The target is a nucleotidyltransferase family protein from unclassified Candidatus Omnitrophota.

Target sequence: MDFRVVLQLITEEFSKQDIRYAVIGGFALGALGVPRATIDMDLLIYREDWLRVDDIMKKKGYACVHKSDEVAQYVSALNIFGEVDFLLAHRNIARKMLENAQVREVFSGKQKVKVLKAEDVIGLKIQALVNNAARATKEYADIESLLGYYKKDLDWALLEDYFKLFNLEDKYSEYKTRFLC

Starting binder sequence: SKKHKLNEKEFKKLVEKMEKKMEKMFKEGEDPIDIFVKILNDALEEVDVSQVVEVAKELYKIFKKLKKKYVQ

Predicted complex (target, then binder):
Amino acid sequence: MDFRVVLQLITEEFSKQDIRYAVIGGFALGALGVPRATIDMDLLIYREDWLRVDDIMKKKGYACVHKSDEVAQYVSALNIFGEVDFLLAHRNIARKMLENAQVREVFSGKQKVKVLKAEDVIGLKIQALVNNAARATKEYADIESLLGYYKKDLDWALLEDYFKLFNLEDKYSEYKTRFLC
Amino acid sequence: SKKHKLNEKEFKKLVEKMEKKMEKMFKEGEDPIDIFVKILNDALEEVDVSQVVEVAKELYKIFKKLKKKYVQ
Repeated sequence: MDFRVVLQLITEEFSKQDIRYAVIGGFALGALGVPRATIDMDLLIYREDWLRVDDIMKKKGYACVHKSDEVAQYVSALNIFGEVDFLLAHRNIARKMLENAQVREVFSGKQKVKVLKAEDVIGLKIQALVNNAARATKEYADIESLLGYYKKDLDWALLEDYFKLFNLEDKYSEYKTRFLC
Repeated sequence: SKKHKLNEKEFKKLVEKMEKKMEKMFKEGEDPIDIFVKILNDALEEVDVSQVVEVAKELYKIFKKLKKKYVQ
């Protein structure tokens, strides 16, 4: 996948149609300043925007290969376009994450994108690792990378709320000791 | 807006038109990604959904050729 081509192609159309989005997942780590190899693109959108996004993606040559109330997955037969996955924000927590997304520069300042805050990226990764044990090692590695990079600059009260939500208070305590001086 | 499916002659004419436009933009020193995205979007406005992947594939081949010629 050519991330710069795909990101620009999609986000220009989102801007034209006033579709709000934020980059999430592995690419979001890079946009937040943490180097990370990534093979696909993950975005957060409001659930109510999905029909317009579906139309956009299909007009750009993607096929929808999976759709639920919470996710929509798109693939192209052309390798440079690859796979683009959407998380559909409908609950208040995810909608607030998207509302609080920040503009960041990527590709050496050549492009600006909306990205979730580091705390909210961590929140989504906590949800992912709890929902799928096979992802746990990868997701914890990403969480630890963000904690080590930002340290005291994070909102640790918000992080505590996310860990408590998923019954991971012991992990929160471990991380606070390790990364907050 | 939906477009009619292009026959072989019309498709080749579209690709040639886009190649000329892309080359002009490279000569003027525009950023390669801005060039490709602009040209791709212009071309996609002229084709039916069924031809989107095919036109994108041909334009990407041309993009790589022109980028090598003018940028490196």

All structures and outcomes here are computed predictions, not experimental measurements.

## Position 37

Problem: The starting binder is the first template, the design to beat. Its Val37, in helix 2, rests against target Val5, Gln8 and Leu9. What does mutating Val37 to Phe do?

Solution: The variant underperforms badly in silico, and no reliable binding pose emerges. The ring is probably too bulky to fit against the target helix. Val37 stays.

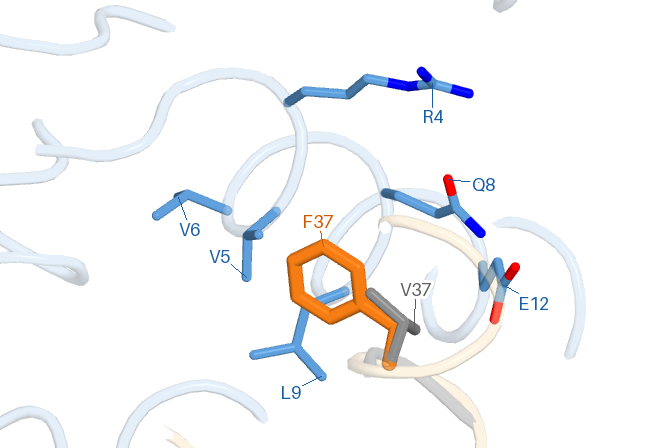
Val37 to Phe, laid onto the template's pose near target Val5, Gln8 and Leu9, with the old side chain gray, the new one orange and target residues blue. The close-ups each come from a single predicted structure, whose polar contacts are dashed; the discussion ignores those that don't recur across predictions.

## Position 34

Problem: Binder Asp34, in helix 2, hydrogen-bonds to target Gln8. How does Asp34 to Asn fare?

Solution: Predicted affinity is essentially unchanged. Asn makes the same hydrogen bond, which apparently needs no charge. The template keeps Asp.

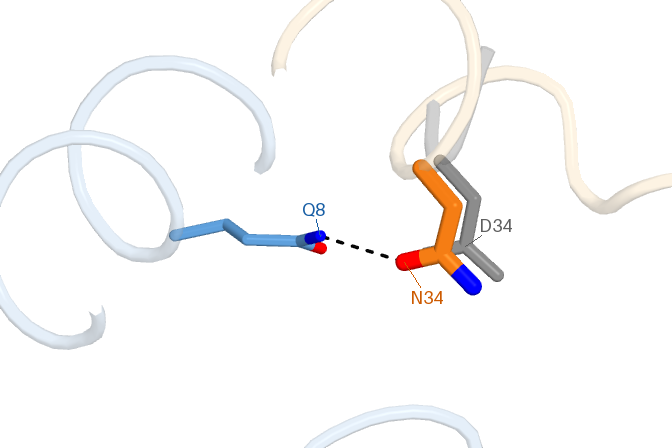
Asp34 to Asn, beside target Gln8.

## Positions 36 and 40

Problem: In binder helix 2, Phe36 contacts target Val5 and Ile80, while Leu40 contacts Leu9 and Phe81. What follows from Phe36 to Leu with Leu40 to Phe?

Solution: The pair is predicted to destabilize the complex and is dropped. Leu36 retains only Val5, and Phe40 only Phe81. Binder Asn41 gains a hydrogen bond to target Glu12, but binder Leu44 loses target Lys60. The swap likely spoils the hydrophobic fit, though neither mutation can be blamed alone.

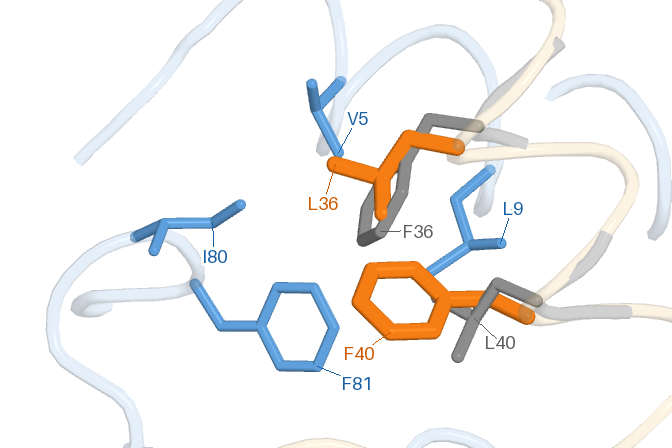
Phe36 to Leu and Leu40 to Phe, with target Val5, Leu9, Ile80 and Phe81.

## Positions 33 and 57

Problem: Binder Ile33, in helix 2, lies against target Arg4 and Val5, and binder Lys57, in helix 3, against target Leu78. What about Ile33 to Val with Lys57 to Arg?

Solution: This variant outperforms the template in silico and replaces it. Both positions keep their partners, and Val33 adds target Gln8. Binder Phe36 and Val53 also reach target Phe81 and Leu78, respectively. The helices may settle more snugly, but the credit cannot be divided between the mutations.

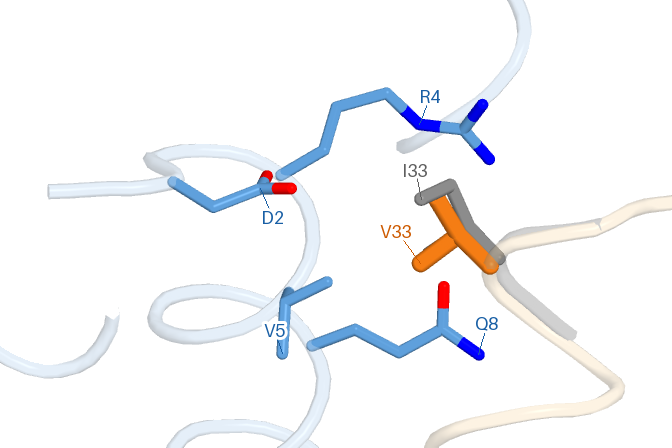
Ile33 to Val, with target Asp2, Arg4, Val5 and Gln8.

## Positions 33 and 56

Problem: Binder Val33 touches target Arg4, Val5 and Gln8, and binder Ala56, in helix 3, touches target Phe81. What happens with Val33 to Phe plus Ala56 to Lys?

Solution: Predicted affinity decreases sharply, with no dependable pose. Phe33 may crowd the target helix, or Lys56 may bring unwelcome positive charge near target Lys60. Either could be responsible, and neither is kept.

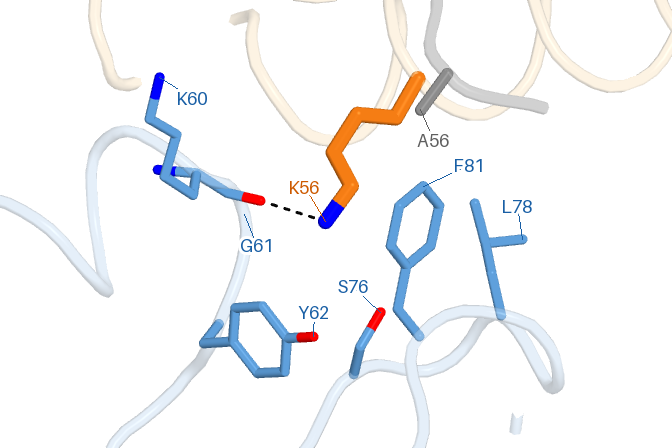
Ala56 to Lys, with target Lys60, Gly61, Tyr62, Leu78 and Phe81.

## Position 31

Problem: Asp31, in a binder loop, forms salt bridges with target Arg4 and Lys110 in the template. What is the effect of Asp31 to Lys?

Solution: The mutation is predicted to destabilize the complex. Lys31 merely grazes target Lys110, and binder Val53 loses target Leu78. Reversing the charge presumably trades attraction for repulsion, so Asp31 remains.

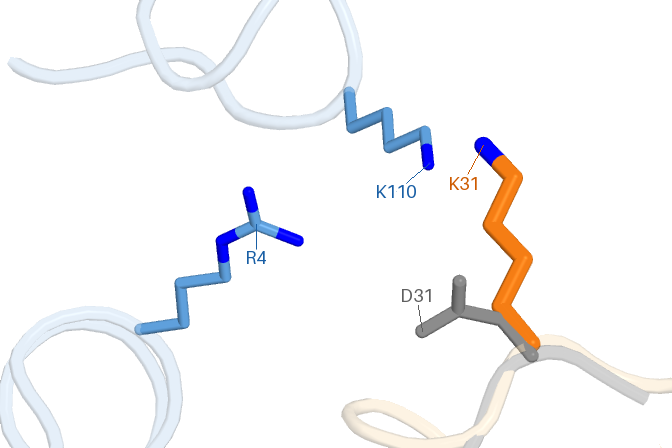
Asp31 to Lys, with target Arg4 and Lys110.

## Position 41

Problem: Binder Asn41, in helix 2, hydrogen-bonds to target Lys60. How does Asn41 to Gly compare?

Solution: It underperforms in silico and is set aside. Gly makes no lasting target contact. The lost hydrogen bond is a likely cause, and glycine may also loosen the helix.

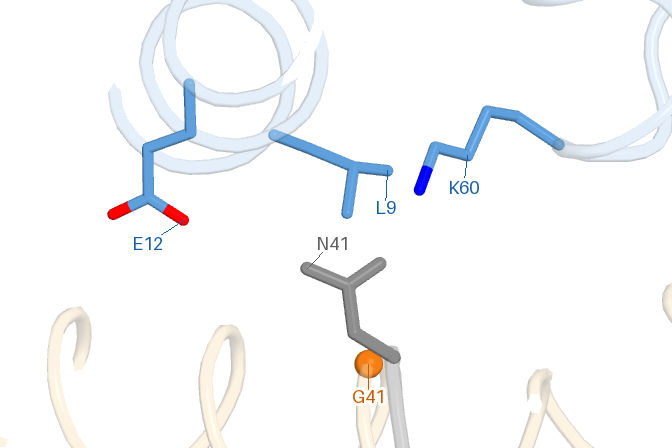
Asn41 to Gly, with target Leu9, Glu12 and Lys60.

## Position 40

Problem: Binder Leu40 sits against target Leu9 and Phe81. What comes of Leu40 to Lys?

Solution: A steep decrease in predicted affinity follows, and no convincing pose is found. Burying a charge against these hydrophobic residues is probably costly. Leu40 stays.

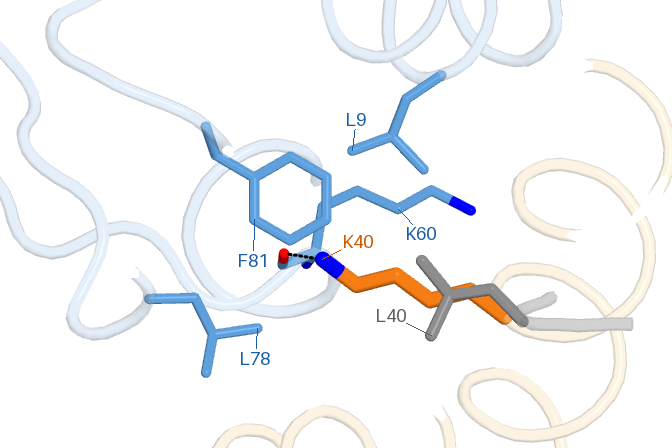
Leu40 to Lys, with target Leu9, Lys60, Leu78 and Phe81.

## Position 56

Problem: Binder Ala56 meets target Phe81 with its methyl group. What does Ala56 to Gly change?

Solution: Predicted affinity decreases, so the template stands. Gly56 loses target Phe81 and only brushes Leu78. The position seems to need a side chain against the aromatic ring, and glycine also favors helices less.

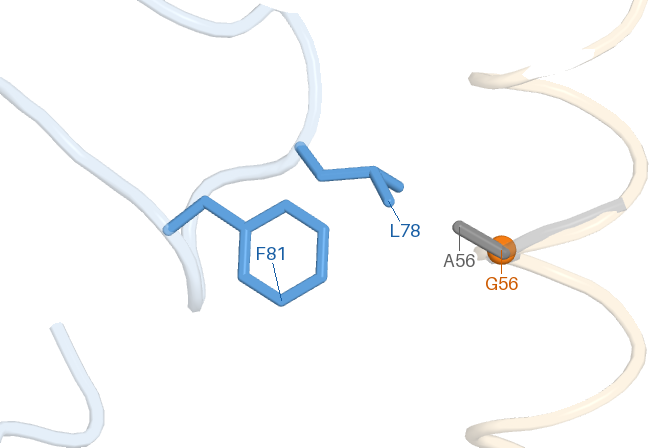
Ala56 to Gly, with target Leu78 and Phe81.

## Position 49

Problem: Binder Val49, in helix 3, has only glancing contact with target Lys58. What results from Val49 to Ile?

Solution: The variant performs about as well as the template in silico and is not adopted. Ile49 makes fuller contact with target Lys58, but leaning on a flexible surface lysine probably earns little.

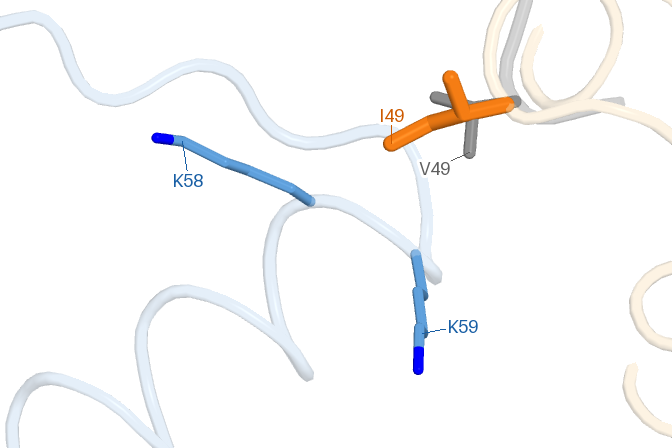
Val49 to Ile, with target Lys58 and Lys59.

## Position 52

Problem: Binder Val52, in helix 3, lies against target Lys60 and Gly61. How does Val52 to Ser fare?

Solution: The mutation is predicted to stabilize the complex and joins the template. Ser52 hydrogen-bonds to the backbone of target Lys59. Binder Leu44 and Val47 gain backbone hydrogen bonds to that same lysine, and binder Val49 settles against target Lys58. A small hydroxyl side chain likely lets the end of this target helix approach and find polar partners.

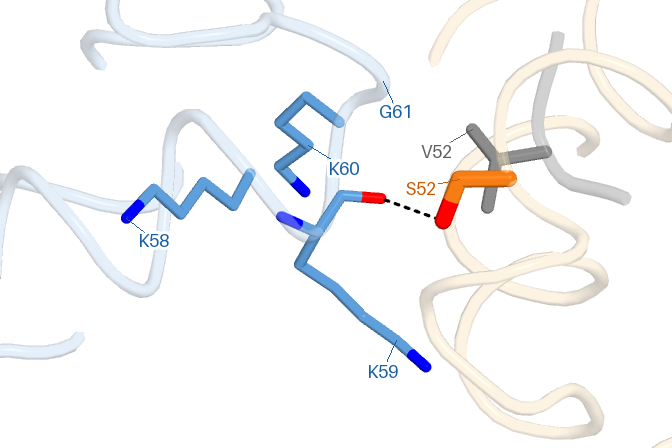
Val52 to Ser, with target Lys58, Lys59, Lys60 and Gly61.

## Position 49 again

Problem: Binder Val49 now rests on target Lys58. What does Val49 to Ala do?

Solution: Predicted affinity holds steady, and the template keeps Val. Ala49 only skims target Lys58 and Lys59, while binder Val37 picks up target Val5. With Ile and Ala both neutral, size seems to matter little here.

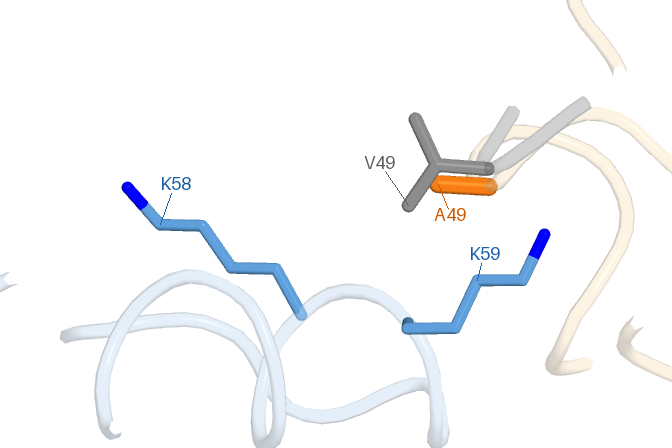
Val49 to Ala, with target Lys58 and Lys59.

## Position 44

Problem: Binder Leu44, in helix 2, contacts target Lys60 and makes a backbone hydrogen bond to Lys59. What follows from Leu44 to Ala?

Solution: The variant underperforms by a wide margin in silico and is discarded. Ala44 hardly reaches target Lys59. Binder Val47 loses its hydrogen bond to that lysine, and binder Phe36 loses target Phe81. Leucine's bulk probably braces the surrounding contacts.

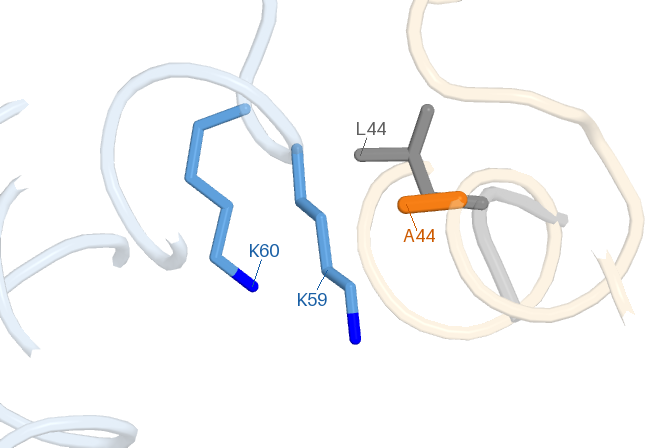
Leu44 to Ala, with target Lys59 and Lys60.

## Position 56 again

Problem: Binder Ala56 still touches target Phe81. What happens with Ala56 to Gln?

Solution: Predicted affinity increases, and Gln56 enters the template. It keeps target Phe81 and hydrogen-bonds to the backbone of Lys60. Binder Asp34 gains a salt bridge with target Arg4, and binder Val37 gains contact with target Val5. Gln seems to supply the packing that Gly lacks, plus a polar tip without the charge of Lys.

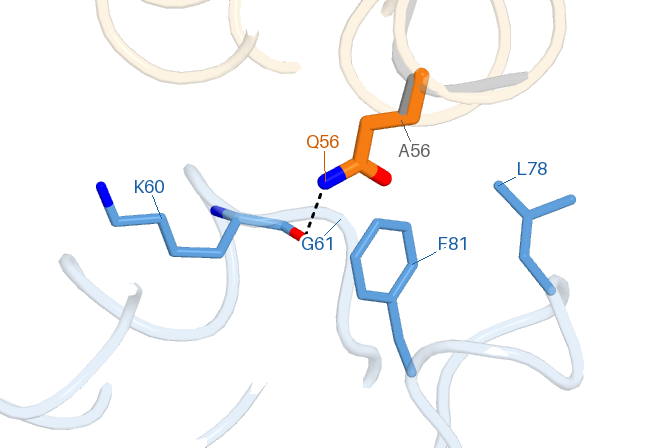
Ala56 to Gln, with target Lys60, Gly61, Leu78 and Phe81.

## Positions 31 and 36

Problem: Binder Asp31 pairs with target Arg4 and Lys110, and binder Phe36 contacts target Val5 and Phe81. What about Asp31 to Ser with Phe36 to Trp?

Solution: Together they are predicted to destabilize the complex severely, and neither is kept. Ser31 has no persistent target contact, and binder Asp34 loses its hydrogen bond to target Gln8, although Trp36 reaches target Val5, Ile80 and Phe81. The missing salt bridges may matter, as with Lys31, but the larger ring could also contribute.

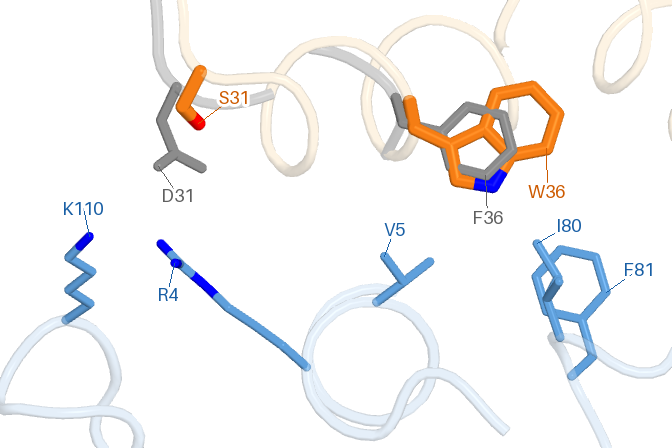
Asp31 to Ser and Phe36 to Trp, with target Arg4, Val5, Ile80, Phe81 and Lys110.

## Position 40 again

Problem: Binder Leu40 still covers target Leu9 and Phe81. How does Leu40 to Glu compare?

Solution: Predicted affinity decreases greatly, so Leu40 remains. Glu40 scarcely touches either partner, though binder Phe36 gains target Ile80. Given the result with Lys, this hydrophobic patch appears to reject either charge.

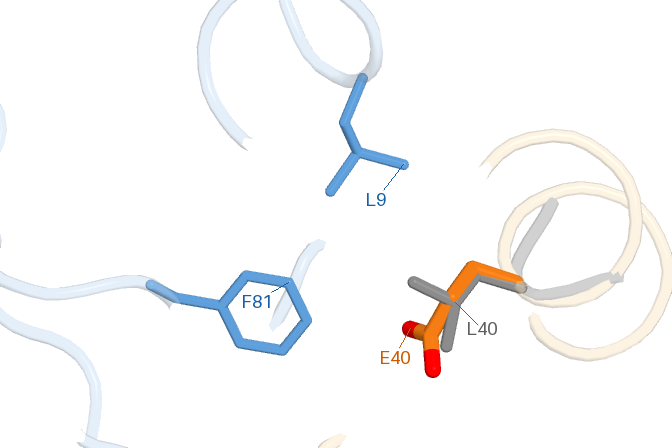
Leu40 to Glu, with target Leu9 and Phe81.

## Position 1

Problem: Ser1, at the binder's N-terminus, just brushes target Lys59. What does Ser1 to Asp do?

Solution: The variant ties with the template in silico and is not adopted. Asp1 finds no steady partner, probably because the terminus is mobile and peripheral.

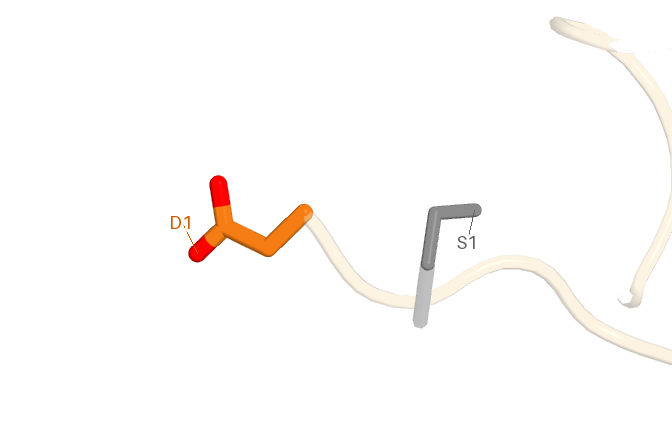
Ser1 to Asp, with the old binder laid onto the new pose and no target residue close enough to draw.

## What this target wants

The best design carries Ile33 to Val, Val52 to Ser, Ala56 to Gln and Lys57 to Arg, and far outperforms the starting binder in silico.

Final sequence: SKKHKLNEKEFKKLVEKMEKKMEKMFKEGEDPVDIFVKILNDALEEVDVSQSVEVQRELYKIFKKLKKKYVQ

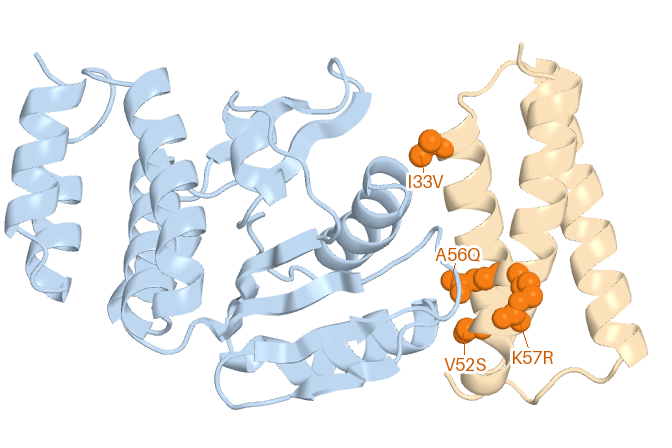
The final complex, with the target pale blue, the binder pale orange and side chains that differ from the start as orange spheres.

The predictions favor a closely fitted hydrophobic core, with binder Val33, Phe36, Val37 and Leu40 covering target Val5, Leu9 and Phe81, and binder Leu44 against target Lys60. Binder Arg57 and Tyr60 meet target Leu78 and Ile80, though neither is tested alone.

Around that core, they favor an acidic binder residue at 31 facing target Arg4 and Lys110, and hydrogen-bonding side chains at 34 and 41 for target Gln8 and Lys60. Small, polar Ser52 and longer, neutral Gln56 suit the backbone of target Lys59 and Lys60. Binder positions 1 and 49 tolerate the changes tried.

The predictions disfavor a ring at binder position 37, either charge at 40, a positive charge at 31, trimming Leu44, and glycine at 41 or 56. Phe33, Leu36, Trp36, Phe40, Lys56 and Ser31 also warrant caution, though each appears only in a double mutation.